# Mutating a nanobody against a tetratricopeptide repeat protein

A lysine stands out in this binding site, reaching from a helix of the target toward the backbone and an aspartate of the nanobody's CDR3 loop. The target is a tetratricopeptide repeat protein from Bacillaceae, possibly one domain of a longer chain, and the binder is a 117-residue nanobody (VHH). All structures and binding effects described here come from computational prediction, not from measurement.

Target sequence: MNRYEESYHLYDEGMVRFENGDYPSSLNCFLKSCELNEHFKTYSRIGECLTKLGKQNESVTYMKKAFELNPNNDKVSLQYSEALIMSGNIIRAREILIRLIDRNSSYKPAKIVLDKISRLNK

Starting nanobody: QVQLVESGGGLVQSGDSLRLSCTASGRTYSINALGWYRQAPGKRRELVADITRSGSTYYADSVKGRFTISRDNTKDTVYLQMNSLKPEDTAVYYCNADVDDRSFGYWGKGTQVTVSS

Folding the sequences together gives this model.
Amino acid sequence: MNRYEESYHLYDEGMVRFENGDYPSSLNCFLKSCELNEHFKTYSRIGECLTKLGKQNESVTYMKKAFELNPNNDKVSLQYSEALIMSGNIIRAREILIRLIDRNSSYKPAKIVLDKISRLNK
Amino acid sequence: QVQLVESGGGLVQSGDSLRLSCTASGRTYSINALGWYRQAPGKRRELVADITRSGSTYYADSVKGRFTISRDNTKDTVYLQMNSLKPEDTAVYYCNADVDDRSFGYWGKGTQVTVSS
Repeated sequence: MNRYEESYHLYDEGMVRFENGDYPSSLNCFLKSCELNEHFKTYSRIGECLTKLGKQNESVTYMKKAFELNPNNDKVSLQYSEALIMSGNIIRAREILIRLIDRNSSYKPAKIVLDKISRLNK
Repeated sequence: QVQLVESGGGLVQSGDSLRLSCTASGRTYSINALGWYRQAPGKRRELVADITRSGSTYYADSVKGRFTISRDNTKDTVYLQMNSLKPEDTAVYYCNADVDDRSFGYWGKGTQVTVSS
């Protein structure tokens, strides 16, 4: 099995454990997958696991990595903006959300989040 | 399931142009983005360019201004126009169809691009 095939297998295994709520085991699978093949989806999943485990500071780091690898992905842009909001970086989060809505005006999750931070008085 | 077939690779000289094509078949309605990755010997596979269903485009810094991605929805085909090619662009180019968060999506088998000086 070449490293890309093994990486896909580990990613799939990680998703099974994630769907079952076993976040520590899921995280381990995604970390191993990412060692073999760096991918923005894998960084996103690592961040999701870390958030579920209450490790928000580490999660923000991985959400940033996912966004940097593919800033054109709507989910990853949204996830990084949400992580920035939780870290208090509202200005940067707003910038990302506005650009996301500009390129995809039908992506309702971004509008919901932007409205939410507007209610926080900026 | 989605099948992807790349074409248009080859051997060219520095400064030349090439146009890659990738045609999707199967459940193409599920595709959220079509894109091109490349892998040079000894390097990681990297995202070169993609285009979303809404038409939004992304380009890696190393190819901005030289490469253009476009999509013909009537043929389920994505194109990568590669201008001003450099030896550093030598790689296997892979088409990718992003369909959901559950997987890495679908990949073509790749097409070799070799740029000689």

Residues are numbered sequentially along each chain, not by an antibody scheme. The lysine is target K41. Around it, CDR3 lies against helices carrying target Y8, Y11, D12, E19, R45 and K75, while CDR2 meets the target loops around N72 and R103. Each design is made from, and compared with, the best one so far, called the template.

## Design 1: D98Y

Binder D98, in CDR3, forms a salt bridge with target K41. Replacing it with tyrosine is predicted to be strongly damaging, and the complex cannot be modelled with confidence. The likely cost is the lost charge pairing, though the bulky ring may also fit poorly. The starting nanobody remains the template.

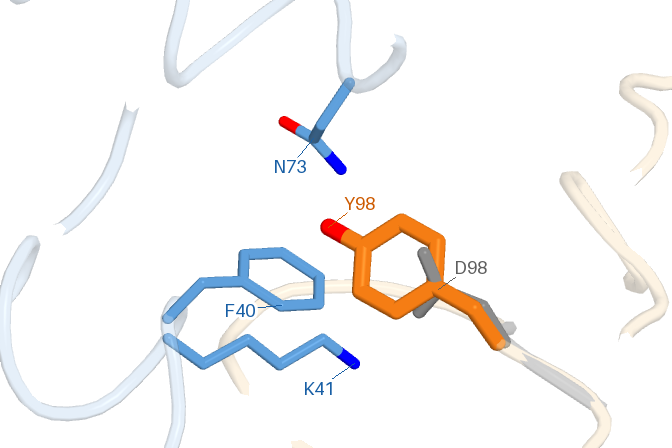
D98Y overlaid on the template's pose near target F40, K41 and N73, with the old side chain gray, the new one orange and target residues blue. Dashes in these pictures mark polar contacts in a single prediction; the text goes by what most predictions agree on, which may be fewer bonds.

## Design 2: Y58F

In CDR2, Y58 rests against P71 and N72 of a target loop. Removing its hydroxyl is predicted to be highly advantageous, and Y58F enters the template.

F58 touches the same residues, so the local contacts do not explain the gain. One possibility is that the hydroxyl is partly buried without a partner. The framework also adjusts: binder R44 gains a hydrogen bond to the backbone of target E35 and contact with N37, binder R45 bonds to N37 through its backbone, and binder Q39 leaves target Y4.

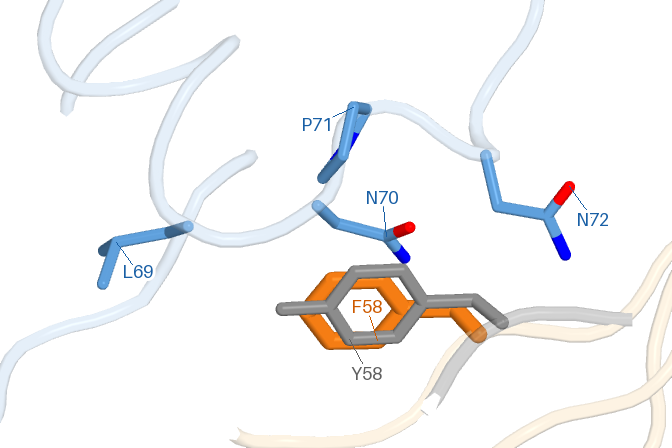
Y58F beside target L69, N70, P71 and N72.

## Design 3: T52Q and R102F

T52 of CDR2 only grazes target N72. R102 of CDR3 forms salt bridges with target D12 and E19, lies against M15 and bonds to Y11 through its backbone. Together, the mutations are predicted to be strongly damaging and are not kept.

The binder shifts its pose. Q52 bonds to the backbone of target N72 and D74, while F102 settles among target F40, K41, S44, N73, K75 and V76. The salt bridges to D12 and E19 disappear, as does the one between binder R44 and target E38. Losing these charge pairs probably outweighs the new packing, although the mutations' effects cannot be separated.

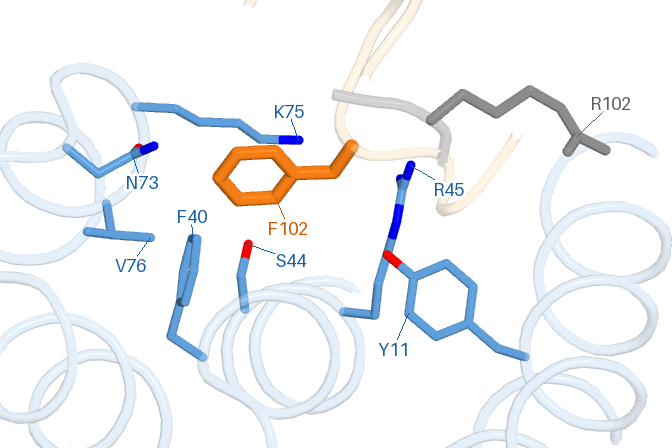
R102F among target Y11, F40, S44, R45, N73, K75 and V76.

## Design 4: D101S

D101 of CDR3 pairs with the positive charges of target R45 and K75. Serine here is predicted to be severely damaging, so the aspartate stays. S101 keeps the backbone hydrogen bond to target R45, adds one to Y11 and still touches K75, but the salt bridges are gone. This suggests that a small polar group cannot stand in for the negative charge.

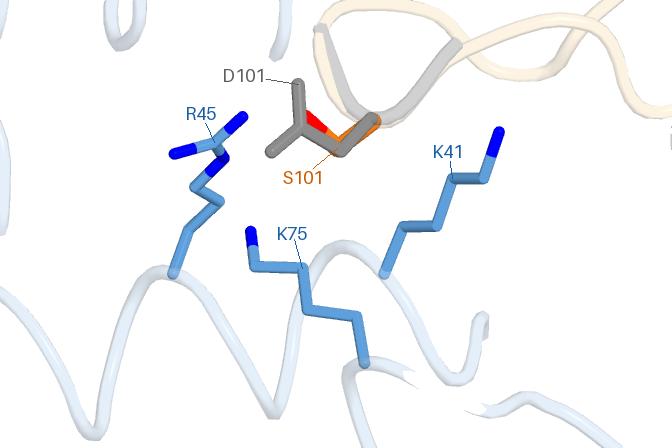
D101S with target K41, R45 and K75.

## Design 5: S103D

Binder S103, in CDR3, uses its backbone to hydrogen-bond to target K41. The prediction for aspartate is damaging, and the template is unchanged. D103 retains that bond and now touches target Y8. A carboxylate is costly to remove from water, and an aromatic neighbour probably offers little in return.

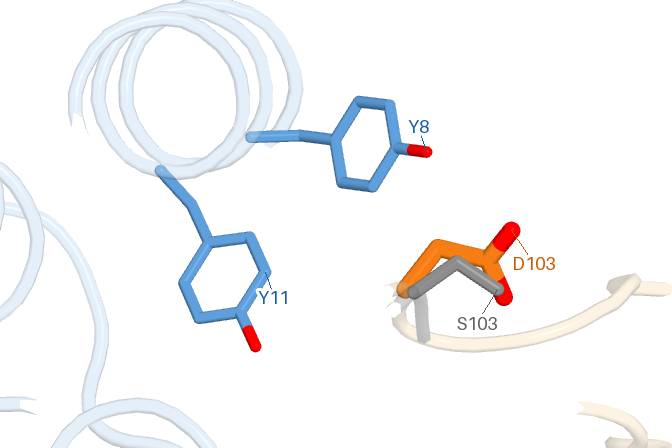
S103D next to target Y8 and Y11.

## Design 6: R102P and F104Y

Binder R102 reaches target D12, M15 and E19, while F104, also in CDR3, nestles among target Y4, Y8, Y11, H39 and K41. The double mutation is predicted to be strongly damaging and is dropped.

No reliable binding geometry emerges. Proline removes the positive charge and constrains the backbone, while tyrosine adds a hydroxyl to a closely packed ring. Either could contribute, so this says little about F104Y alone.

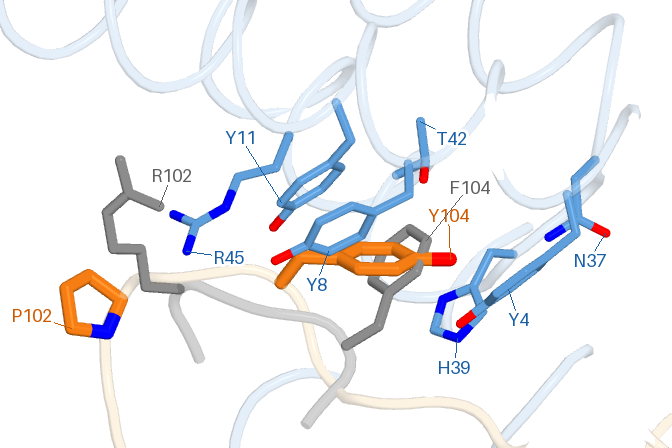
F104Y and R102P with target Y4, Y8, Y11, N37, H39, T42 and R45.

## Design 7: S56Y

S56 of CDR2 hydrogen-bonds to target N72 through both backbone and side chain, and touches target R103. Tyrosine is predicted to be damaging, so serine is retained.

Y56 reaches over to bond with target D102 and lies against it and R103. The bonds to N72 are lost, along with one between binder D50 and target N70. The large ring apparently disturbs a close polar network that suits serine.

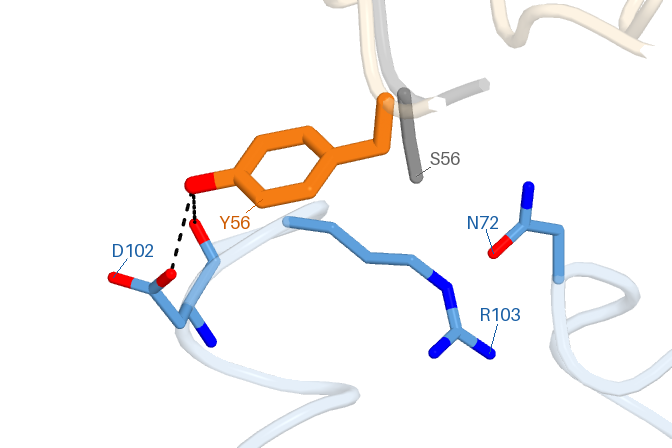
S56Y near target N72, D102 and R103.

## Design 8: R102N

This design changes only binder R102, the partner of target D12 and E19. Asparagine is predicted to be severely damaging and is not adopted. The model finds no convincing placement for the binder. Short and neutral, asparagine can form neither salt bridge, which suggests that losing the arginine could also account for designs 3 and 6.

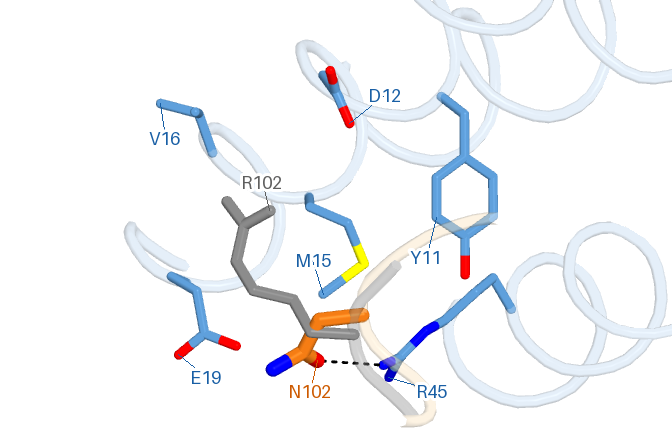
R102N facing target Y11, D12, M15, V16, E19 and R45.

## Design 9: S54N

In CDR2, S54 hydrogen-bonds to the backbone of target R103. Asparagine is predicted to be tolerated, with essentially no change, and the template keeps serine. N54 bonds to target N104 instead, apparently an even exchange of polar contacts.

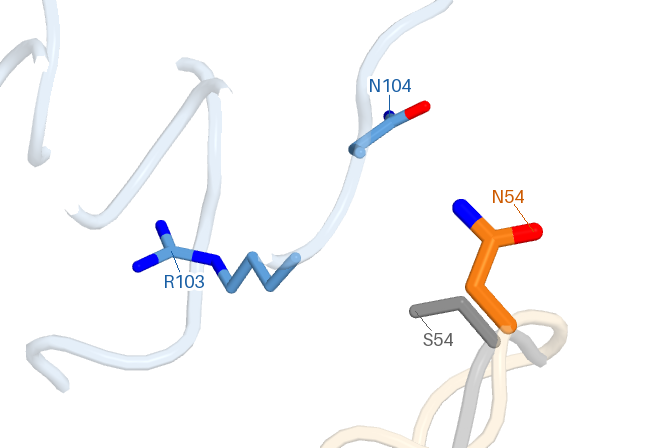
S54N beside target R103 and N104.

## Design 10: D101I

Isoleucine replaces binder D101, which bridges target R45 and K75. The predicted effect is strongly damaging, and the mutation is discarded. The binder's position becomes uncertain. As with serine, the likely cause is the missing negative charge, now compounded by a hydrophobic group beside basic residues.

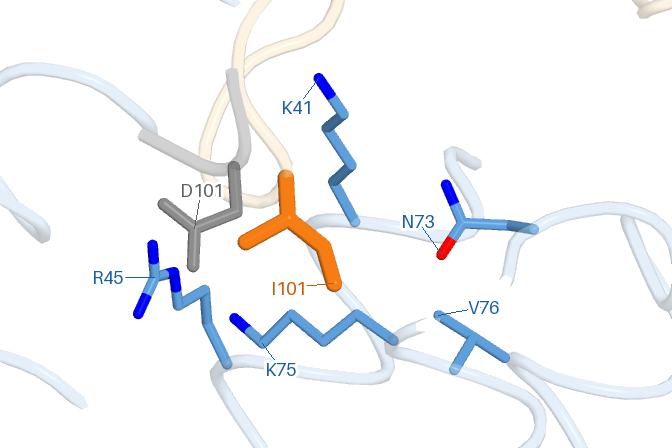
D101I overlaid on the template's pose, with target K41, R45, N73, K75 and V76.

## Design 11: F104I

The ring of binder F104 contacts target Y4, Y8, Y11, H39 and K41. Exchanging it for isoleucine is predicted to be damaging, so phenylalanine remains.

I104 still touches Y8, Y11 and H39 but no longer reaches Y4 or K41. Binder Q39 and W107 pick up contacts with target Y4 and Y8, respectively, while the framework loses its links to target E35 and N37. Hydrophobicity alone seems insufficient in a pocket that can take a broad, flat ring.

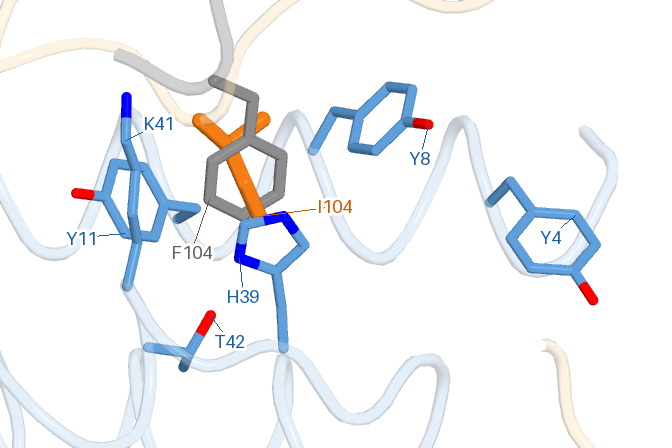
F104I among target Y4, Y8, Y11, H39, K41 and T42.

## Design 12: F58N

Binder F58 lies against target P71 and N72. Asparagine in its place is predicted to be strongly damaging and is not carried forward.

N58 keeps both neighbours and adds a hydrogen bond to the backbone of target L69. However, binder S56 loses its backbone bond to N72, and binder R44 its salt bridge with E38. A small amide probably covers the proline less well than an aromatic ring does.

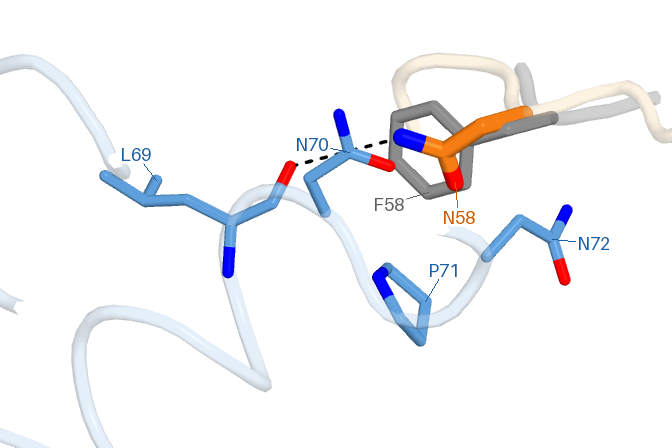
F58N at the target loop, with L69, N70, P71 and N72.

## Design 13: S103T

Threonine adds a methyl group to binder S103, whose backbone bonds to target K41. This is predicted to be advantageous, and S103T joins Y58F in the template.

T103 makes the same bond and nothing new, leaving the gain unexplained by contacts. Its branched side chain may steady the loop without bringing the charge that aspartate does.

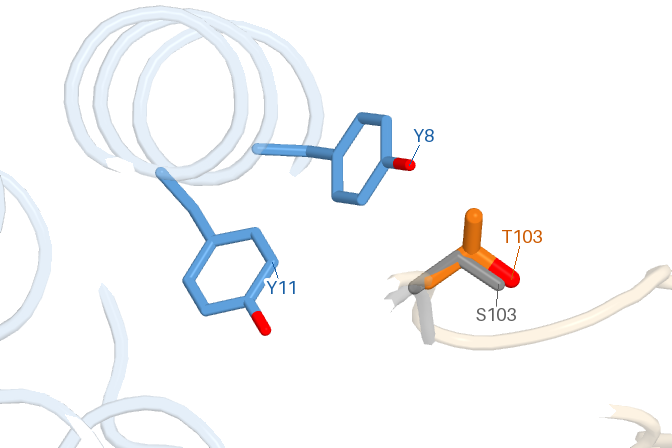
S103T next to target Y8 and Y11.

## Design 14: F58D

Here aspartate replaces the binder ring that covers target P71 and N72. F58D is predicted to be severely damaging, and the template stands. No well-defined complex is obtained. Taken with tyrosine and asparagine, the result suggests that this position prefers a nonpolar ring to polar or charged groups.

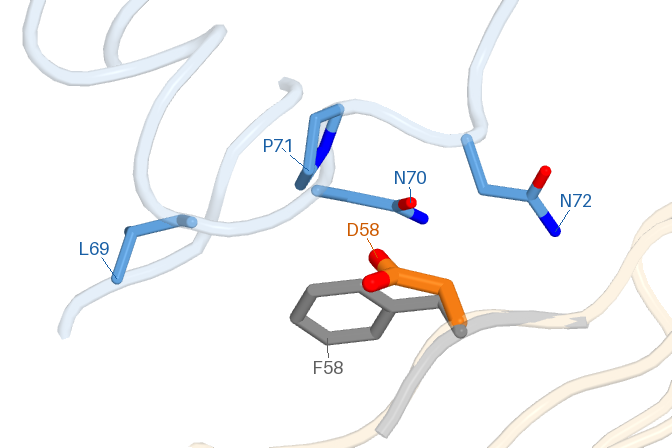
F58D overlaid on the template's pose beside target L69, N70, P71 and N72.

## Design 15: S54R and F104W

Binder S54 bonds to the backbone of target R103, and binder F104 occupies the pocket lined by target Y4, Y8, Y11, H39 and K41. The pair of mutations is predicted to be advantageous, and both pass into the template.

R54 hydrogen-bonds to target N104 and S106 and rests against N104. W104 keeps all of phenylalanine's neighbours and extends to target S7. Fuller packing and the new polar contacts are both plausible causes, and this design cannot tell them apart.

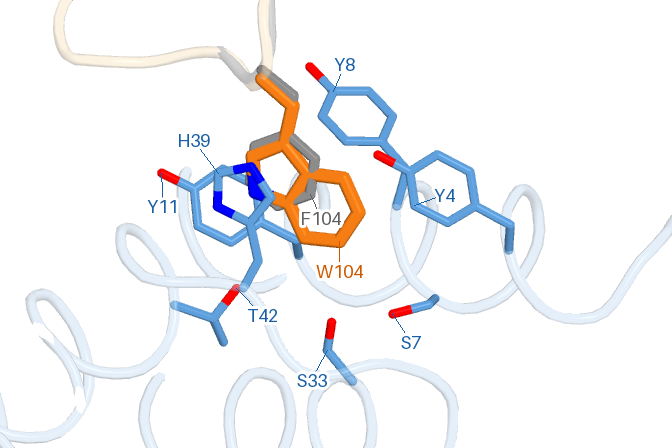
F104W among target Y4, S7, Y8, Y11, S33, H39 and T42.

## Design 16: W104T

Binder W104 spans the pocket from target Y4 and S7 to H39 and K41. Shrinking it to threonine is predicted to be strongly damaging, so tryptophan stays.

T104 touches only Y11 and H39. Binder Y37 and D98 gain bonds to target H39 and N73, respectively, but the framework lets go of target N37, and binder D101 loses its salt bridge with target R45. An underfilled pocket appears to unsettle the surrounding interface, in line with the isoleucine result.

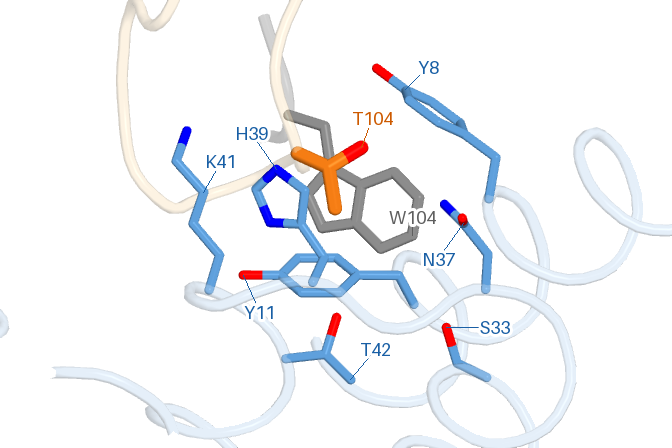
W104T with target Y8, Y11, S33, N37, H39, K41 and T42.

## Design 17: R54W

Binder R54 hydrogen-bonds to target N104 and S106. Tryptophan is predicted to be tolerated, neither helping nor hurting appreciably, and arginine remains in the template.

W54 lies against N104 without those bonds. Position 54 therefore seems permissive, which hints that F104W supplies much of the gain in design 15, though that mutation is never tested alone.

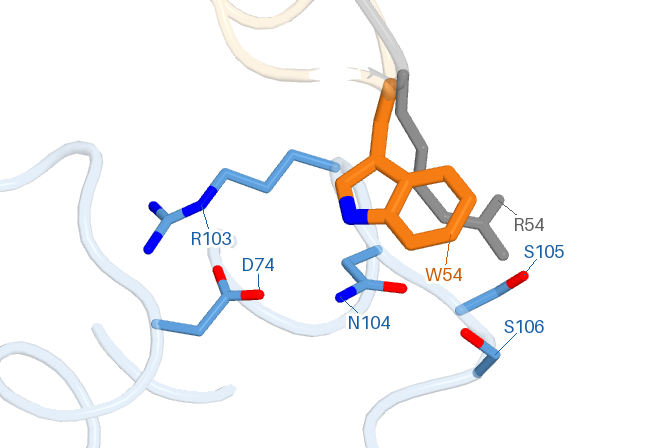
R54W near target D74, R103, N104, S105 and S106.

## Design 18: D98P and D101Y

Binder D98 pairs with target K41, and binder D101 with target R45 and K75. Replacing both is predicted to be severely damaging, and neither mutation is kept. The modelled complex is too uncertain to interpret. The individual effects are unknown, but removing both acids from this basic patch is a likely cause, consistent with the single mutations at each position.

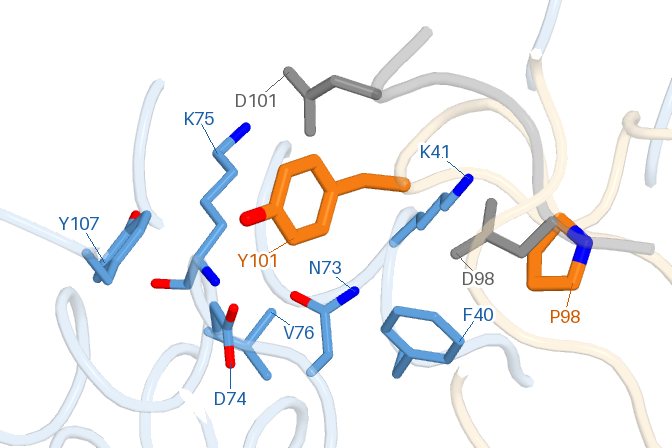
D101Y and D98P overlaid on the template's pose, with target F40, K41, N73, D74, K75, V76 and Y107.

## The final template

Design 15 is the best overall, carrying S54R, Y58F, S103T and F104W. It is predicted to bind far better than the starting nanobody, and its interface is modelled with confidence.

Final nanobody: QVQLVESGGGLVQSGDSLRLSCTASGRTYSINALGWYRQAPGKRRELVADITRRGSTFYADSVKGRFTISRDNTKDTVYLQMNSLKPEDTAVYYCNADVDDRTWGYWGKGTQVTVSS

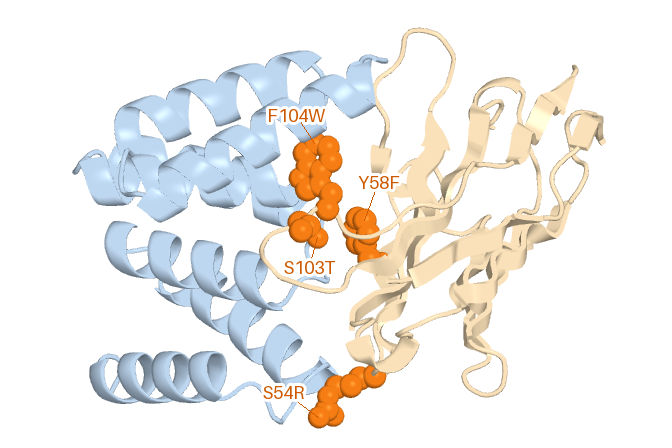
The final complex, with the target pale blue, the binder pale orange and the side chains that differ from the start as orange spheres.

## What this target wants from a binder

The predictions favor a CDR3 that matches the target's charges: aspartate at 98 for target K41, aspartate at 101 for target R45 and K75, and arginine at 102 for target D12 and E19. At binder position 103 they prefer neutral threonine, with the backbone bonded to K41. At 104 they favor a large aromatic side chain, tryptophan in the best design, to fill the pocket around target Y8, Y11 and H39.

In CDR2, they favor phenylalanine at 58 against target P71 and a small serine at 56 bonded to target N72, while position 54 accepts varied side chains. Framework R44 and R45 add contacts with target Y4, E35, N37 and E38, though neither is tested by mutation.

The changes predicted to weaken binding, and so best avoided, are removing any of these CDR3 charges, shrinking the ring at 104, placing aspartate at 103, adding bulk at 56 and putting polar groups at 58. In these models, a new hydrogen bond or extra packing does not make up for a lost salt bridge in CDR3.